User: The target is the phage tail assembly chaperone from Pseudomonas aeruginosa, possibly one domain of it: MFFYCPKTGGFYSPDIHGEQMPEPSELWPLTDEEYEELLDAQSQGLLIVASEDGKPLASAPPPLEGEALATLERNWRDRQLDTTDALVARHRDELEVGSTTLSTEQYQALQAYRRQLRDWPETGEFPLAEHRPVAPDWLDALFADGVL
The starting binder, a 93-residue minibinder and the first reference: SKEEVEIVADIIFEGLISEDEKIRKNAARALEYYLNNGESIDSRDLLLKLIVEKAIKEGKAGEVLEQLKKIKVGYLMREALEYYIRKLKRALN
Structures and outcomes here are computed, not measured; each verdict on binding is a prediction resting on a score for the modelled interface.

Is Tyr33His + Lys72Arg, one swap in helix 2 and one in a loop, expected to be affinity-enhancing or affinity-reducing?

Expert: Expected to be enhancing, so both swaps carry forward into a new reference. Tyr33 hydrogen-bonds to the backbone of the target's Phe11 and packs against Phe11 and His17. His33 keeps the hydrogen bond and the Phe11 contact but gives up His17. Lys72 has one salt bridge, to the target's Asp40; Arg72 bridges both Glu36 and Asp40. Arginine's broader charged group may suit this acidic pair better, though the two swaps aren't tested apart.

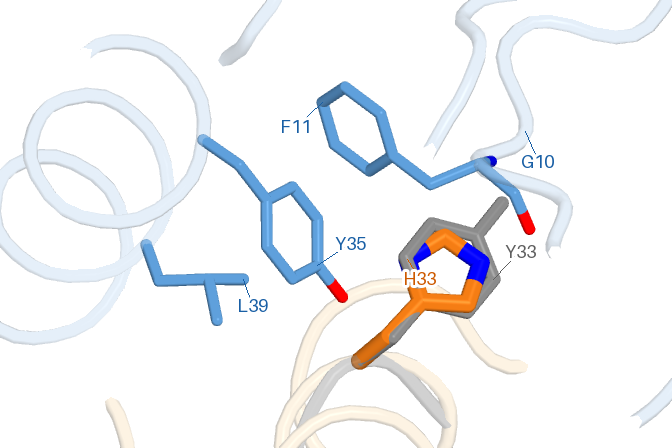
Tyr33His, with the old side chain in gray, the new one in orange and the target's Gly10, Phe11, Tyr35 and Leu39 in blue. The close-ups each come from a single predicted structure, whose polar contacts are dashed; a bond that most other predictions lack is treated as absent in the text.

User: I'd welcome your opinion on whether Leu76Ala + Glu79Ile, both in helix 5, pushes the affinity of the binder up or down.

Expert: Down, and by a wide margin, in the prediction; the reference stands. There, Leu76 rests on the target's Leu64 and Glu79 forms a salt bridge with Arg132. The model finds no dependable placement for the variant, so its new contacts can't be read. Isoleucine has no charge to offer Arg132, and alanine is a smaller greasy surface than leucine. Either loss could matter, and the pair doesn't say which.

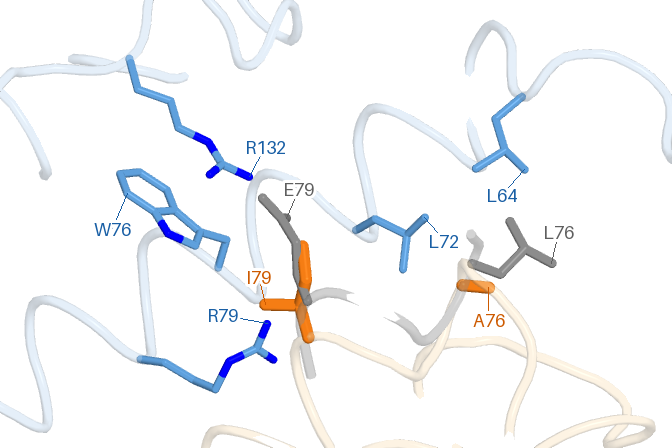
Leu76Ala and Glu79Ile, with the target's Leu64, Leu72, Trp76, Arg79 and Arg132.

User: Could you let me know whether the Glu32Val + Asn36Leu substitution, in helix 2, tends to improve or spoil binding to the target?

Expert: It tends to spoil it, by the prediction, and the reference is kept. Glu32 packs against the target's Leu39, and Asn36 against Gln42. Val32 has no lasting contact with the target, and Leu36 only grazes Gln42. Nearby, Arg29 loses a salt bridge with Glu36, while His33 and Arg72 lose packing on Phe11 and Asp40. Perhaps two greasy side chains are a poor match for a patch that includes the polar Gln42.

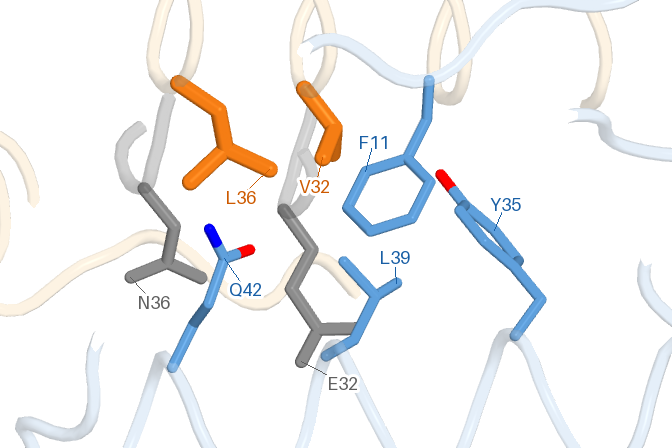
Glu32Val and Asn36Leu, with the target's Phe11, Tyr35, Leu39 and Gln42.

User: Is Lys25His + Glu79Asp, in helices 2 and 5, expected to be affinity-enhancing or affinity-reducing?

Expert: Expected to be reducing, so neither swap is kept. Lys25 makes only slight contact with the target's Glu36, whereas Glu79 holds the salt bridge with Arg132. The variant's modelled position is too uncertain to show what replaces them. Aspartate keeps the negative charge but is shorter than glutamate, so it may not reach Arg132 as well. Lys25His could also contribute.

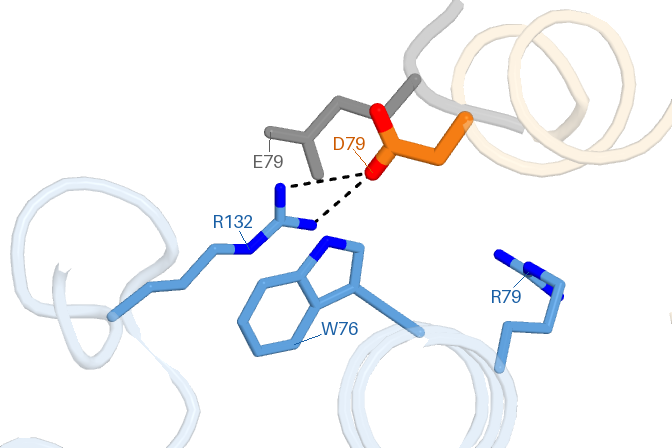
Glu79Asp, with the target's Trp76, Arg79 and Arg132.

User: What about Arg29Ile + Asp45Glu + Tyr75Leu + Leu76Val, spread over helices 2, 3 and 5: does it push the affinity up or down?

Expert: Up, the prediction says, and all four swaps join the reference. Arg29 packs on the target's Phe2 and Tyr35 and bridges Glu36; its backbone also hydrogen-bonds to Tyr35. Ile29 gives up those polar links and rests on Phe2 and Ile16. Glu45 keeps Asp45's salt bridge with Arg79 and adds packing on Arg79 and Asn75. Leu75 moves from Leu64 to Gly45, and Val76 touches Leu64 and Leu72 only lightly. Tyr83 gains a hydrogen bond to the backbone of Arg79, though His33, Arg72 and Arg90 each lose a packing contact. A greasy residue facing Phe2 and Ile16 is a plausible benefit, but no single swap can take the credit.

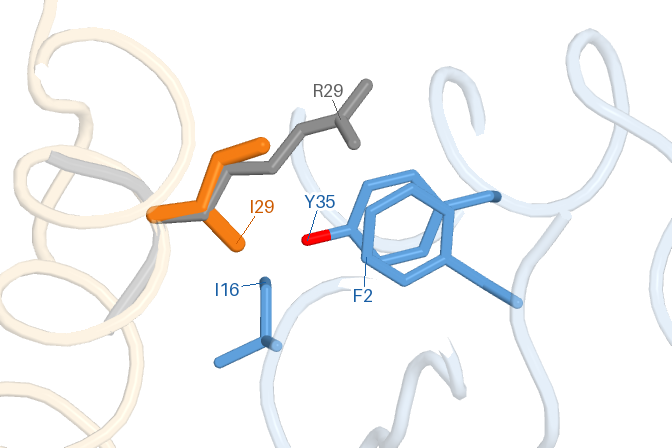
Arg29Ile, with the target's Phe2, Ile16 and Tyr35.

User: Does the Tyr83Arg + Asn93Gln substitution, in helix 5 and the loop after it, tend to improve or spoil binding?

Expert: It is predicted to spoil it badly, and the reference stays. Tyr83 packs on the target's Arg79 and hydrogen-bonds to that residue's backbone; Asn93 has no steady contact. No trustworthy pose emerges for the variant. Arginine lacks tyrosine's aromatic ring, which may be what packs well here. With Asn93 idle, position 83 is the likelier source of trouble, though that isn't isolated.

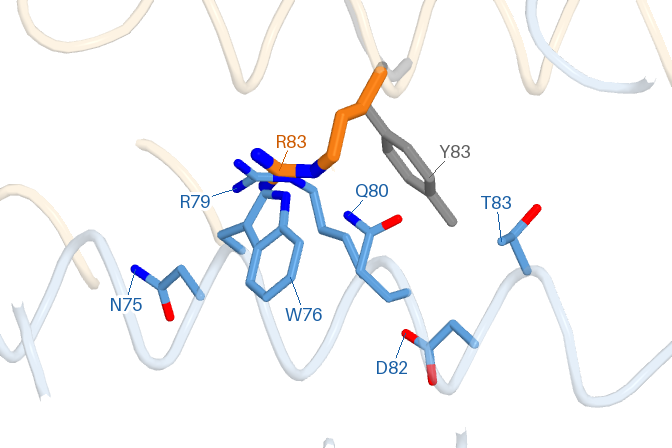
Tyr83Arg, with the target's Asn75, Trp76, Arg79, Gln80, Asp82 and Thr83.

User: Is Arg72Ser + Glu79Asp, in the loop and helix 5, expected to be enhancing or reducing?

Expert: Expected to be strongly reducing; the reference keeps Arg72 and Glu79. Arg72 bridges the target's Glu36 and Asp40 and packs on Leu39, and Glu79 bridges Arg132. The variant can't be placed with confidence. Serine is short and uncharged, so it can't replace arginine's salt bridges, while Asp79 may again be too short. The two effects can't be separated.

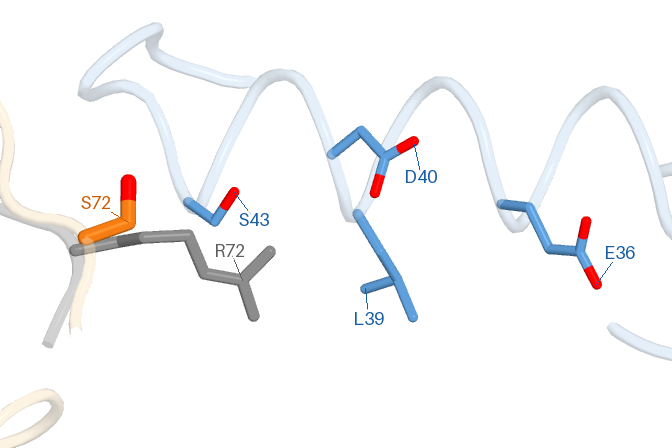
Arg72Ser, with the target's Glu36, Leu39, Asp40 and Ser43.

User: And Asn26Val + Tyr83Glu, in helices 2 and 5: up or down?

Expert: Down, and far down, in the prediction, so the reference is unchanged. Asn26 packs on the target's Ile16, and Tyr83 has its packing and hydrogen bond at Arg79. The model can't settle the variant's pose. Glutamate's charge is opposite to that of Arg79, yet the variant fares poorly. Like arginine, glutamate lacks the ring, a loss that fits both results at position 83. Any part played by Val26 stays unknown.

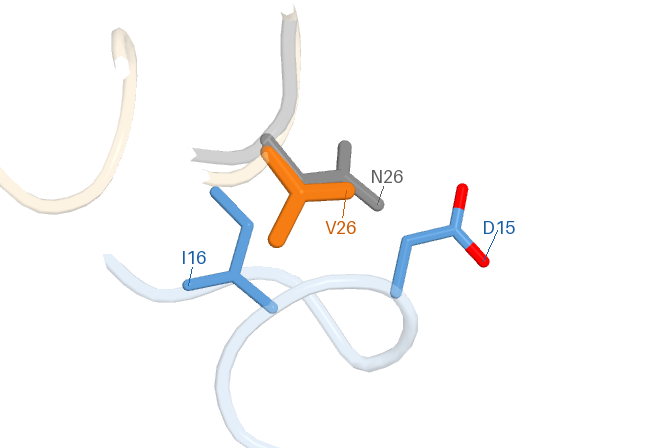
Asn26Val, with the target's Asp15 and Ile16.

User: Let me know whether the Ala28Leu substitution, in helix 2, tends to improve or spoil binding to the target.

Expert: It tends to improve it, by the prediction, and Leu28 enters the reference. This is a single swap, so the gain belongs to it. Yet neither Ala28 nor Leu28 has a steady contact with the target, and Ile29 even loses its packing on Phe2. The contacts don't explain the result. A larger greasy side chain might steady the binder itself, but that is a guess.

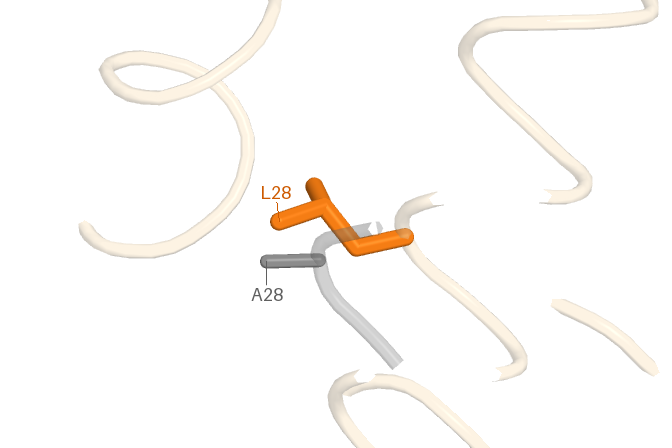
Ala28Leu, with no target residue close enough to be drawn.

User: Is Arg90Phe, near the end of helix 5, expected to be affinity-enhancing or affinity-reducing?

Expert: Expected to be neither; it comes out about level, and the reference keeps Arg90. Arg90 packs on the target's Phe143, while Phe90 shifts to Gly146, Val147 and Leu148. Elsewhere, the binder's Tyr83 gains a hydrogen bond to the target's Thr83 but loses its packing there, and Glu45 loses packing on Arg79. The gains and losses may roughly cancel.

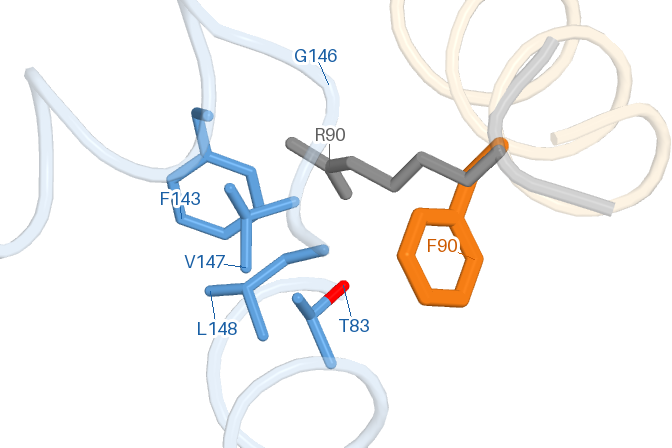
Arg90Phe, with the target's Thr83, Phe143, Gly146, Val147 and Leu148.

User: Does His33Phe + Asn37Ile, in helix 2, push the affinity up or down?

Expert: Down, by a large predicted margin, and neither swap is adopted. In the reference, His33 hydrogen-bonds to the backbone of the target's Thr8 and packs on Gly9, which Asn37 touches only lightly. The variant has no reliable pose. Phenylalanine's side chain can't hydrogen-bond, so losing the Thr8 link may be part of the cause, with Asn37Ile an untested partner.

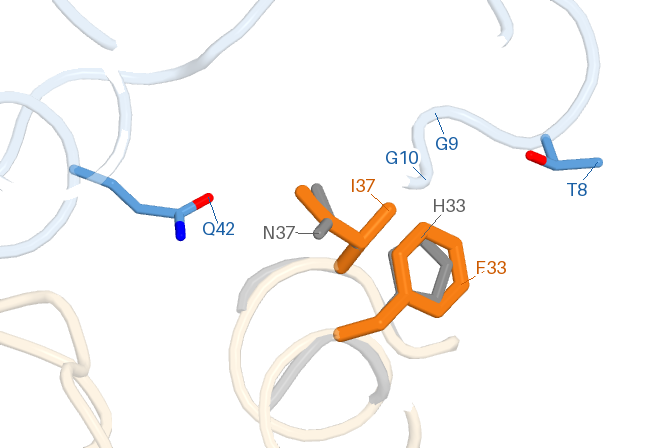
His33Phe and Asn37Ile, with the target's Thr8, Gly9, Gly10 and Gln42.

User: Does Lys49His + Arg90Met, in helices 3 and 5, tend to improve or spoil binding?

Expert: It tends to spoil it severely, in the prediction, so the reference holds. Lys49 forms a salt bridge with the target's Asp82, and Arg90 packs on Phe143. What the replacements touch is unclear, since the modelled pose isn't dependable. Histidine is mostly uncharged at neutral pH, so it may be a weak partner for Asp82. Arg90Phe alone is nearly neutral, but that doesn't clear Arg90Met.

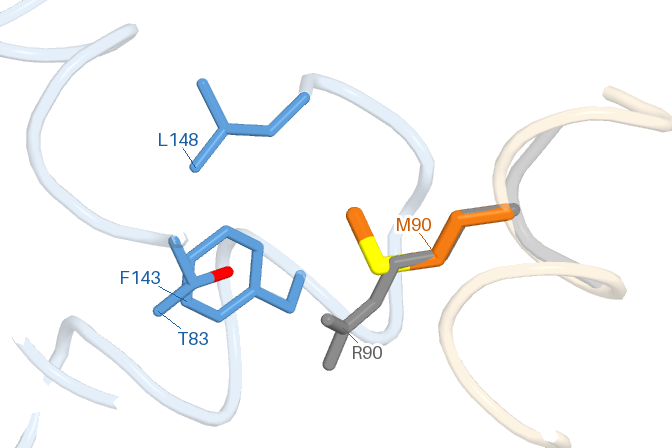
Arg90Met, with the target's Thr83, Phe143 and Leu148.

User: Is Lys22Ile + His33Lys + Leu75Phe + Tyr83Lys, two swaps in helix 2 and two in helix 5, expected to be enhancing or reducing?

Expert: Expected to be heavily reducing; none of the four is kept. The reference has Lys22 on the target's Asp15, His33 at Thr8 and Gly9, Leu75 on Gly45, and Tyr83 at Arg79 and Thr83. The variant's placement is too doubtful to show new contacts. Lys83 is another replacement without an aromatic ring, which may hurt, but four swaps together leave the blame open.

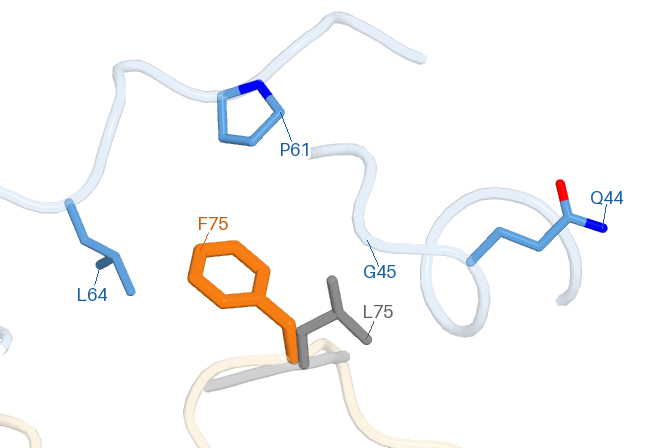
Leu75Phe, with the target's Gln44, Gly45, Pro61 and Leu64.

User: Your opinion on Glu32Asn + Leu47Ala, in helices 2 and 3: up or down?

Expert: Up, by the prediction, and both swaps enter the reference. Glu32 barely meets the target's Leu39, whereas Asn32 hydrogen-bonds to Gln42. Gly74 also gains a backbone-to-backbone hydrogen bond with Gln42, while His33 and Leu75 lose packing on Gly9 and Gly45. Position 47 has no steady target contact before or after. A polar partner for Gln42 is a reasonable explanation, though Leu47Ala might also help.

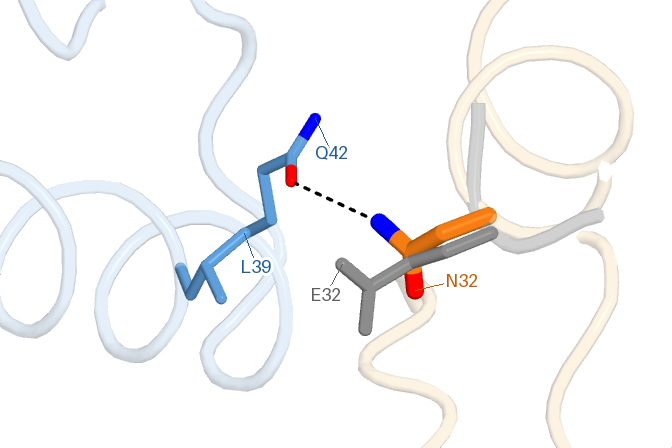
Glu32Asn, with the target's Leu39 and Gln42.

User: Does the Ile29Arg + His33Tyr substitution, which puts the starting residues back in helix 2, tend to improve or spoil binding?

Expert: It tends to spoil it, with a large predicted drop, so Ile29 and His33 remain. Ile29 packs on the target's Ile16 and His17; Arg29 packs on Phe2 instead. His33 hydrogen-bonds to the backbone of Thr8 and packs on Gly10, whereas Tyr33 only packs on Phe11. Contacts from Lys22 to Asp15, Asn26 to Gln20 and Lys49 to Asp82 also vanish. Charged arginine may suit the greasy Ile16 less well, but the swaps are tested only together.

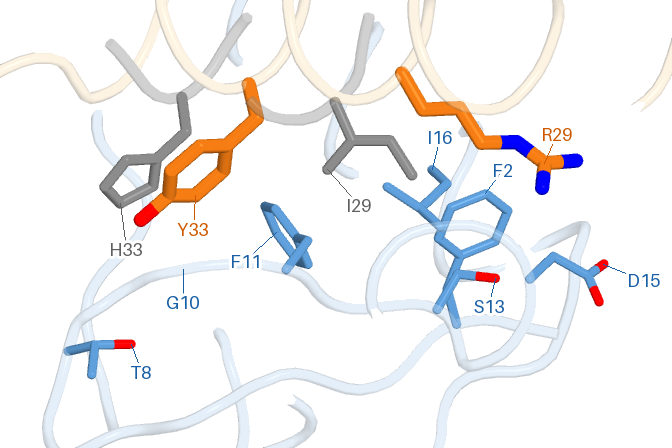
Ile29Arg and His33Tyr, with the target's Phe2, Thr8, Gly10, Phe11, Ser13, Asp15 and Ile16.

User: Is His33Tyr + Arg72Val, in helix 2 and the loop, expected to be affinity-enhancing or affinity-reducing?

Expert: Expected to be strongly reducing, and the reference is unchanged. Tyr33 keeps the hydrogen bond to the backbone of Thr8 and packs on Thr8, Gly9 and Gly10, so lost contact at position 33 doesn't explain the drop. Val72 gives up Arg72's salt bridges with Glu36 and Asp40 and its packing on Leu39, touching Gln42 and Ser43 instead. Uncharged valine can't answer the two acids, a likely but unisolated cause. Lys22, Lys49 and Gly74 also lose their links to Asp15, Asp82 and Gln42.

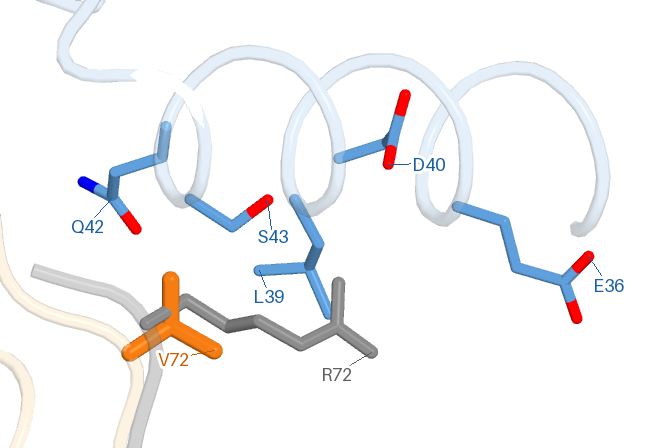
Arg72Val, with the target's Glu36, Leu39, Asp40, Gln42 and Ser43.

User: Which design is best overall, then?

Expert: The reference that took in Glu32Asn + Leu47Ala, predicted to be far better than the starting design. It also carries Tyr33His, Lys72Arg, Arg29Ile, Asp45Glu, Tyr75Leu, Leu76Val and Ala28Leu.
Final binder: SKEEVEIVADIIFEGLISEDEKIRKNALIALNHYLNNGESIDSRELALKLIVEKAIKEGKAGEVLEQLKKIRVGLVMREALEYYIRKLKRALN

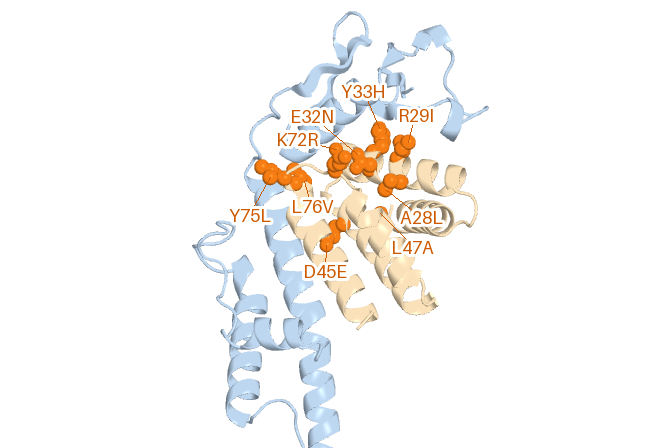
The whole final complex, with the target in pale blue, the binder in pale orange and the side chains that differ from the start as orange spheres.

User: So what does this target want from a binder?

Expert: The predictions favor charges matched to the target's own. Arginine at 72 faces Glu36 and Asp40, and serine or valine there appears only in variants that fare much worse. Glutamate at 79 pairs with Arg132; isoleucine and the shorter aspartate both coincide with losses. Glu45 meets Arg79, and Lys49 meets Asp82.

Position 83 favors tyrosine: arginine, glutamate and lysine all accompany large predicted drops, so an aromatic ring looks important beside Arg79. Position 29 seems to prefer a greasy side chain near Ile16 and His17, and position 32 a polar one that can reach Gln42. Histidine suits position 33 in the best designs, but its rivals there were always tested with other swaps. Ile41, on Ala68, Thr71 and Leu72, and Asp42, bonded to Asn75, are never varied, so they are worth keeping rather than proven essential.

Position 90 is more forgiving, at least of phenylalanine. Ala28Leu is a reminder that a swap can help in the prediction without touching the target. What to avoid, on this evidence, is removing a charge that faces an opposite one, shortening Glu79, or taking the ring from position 83.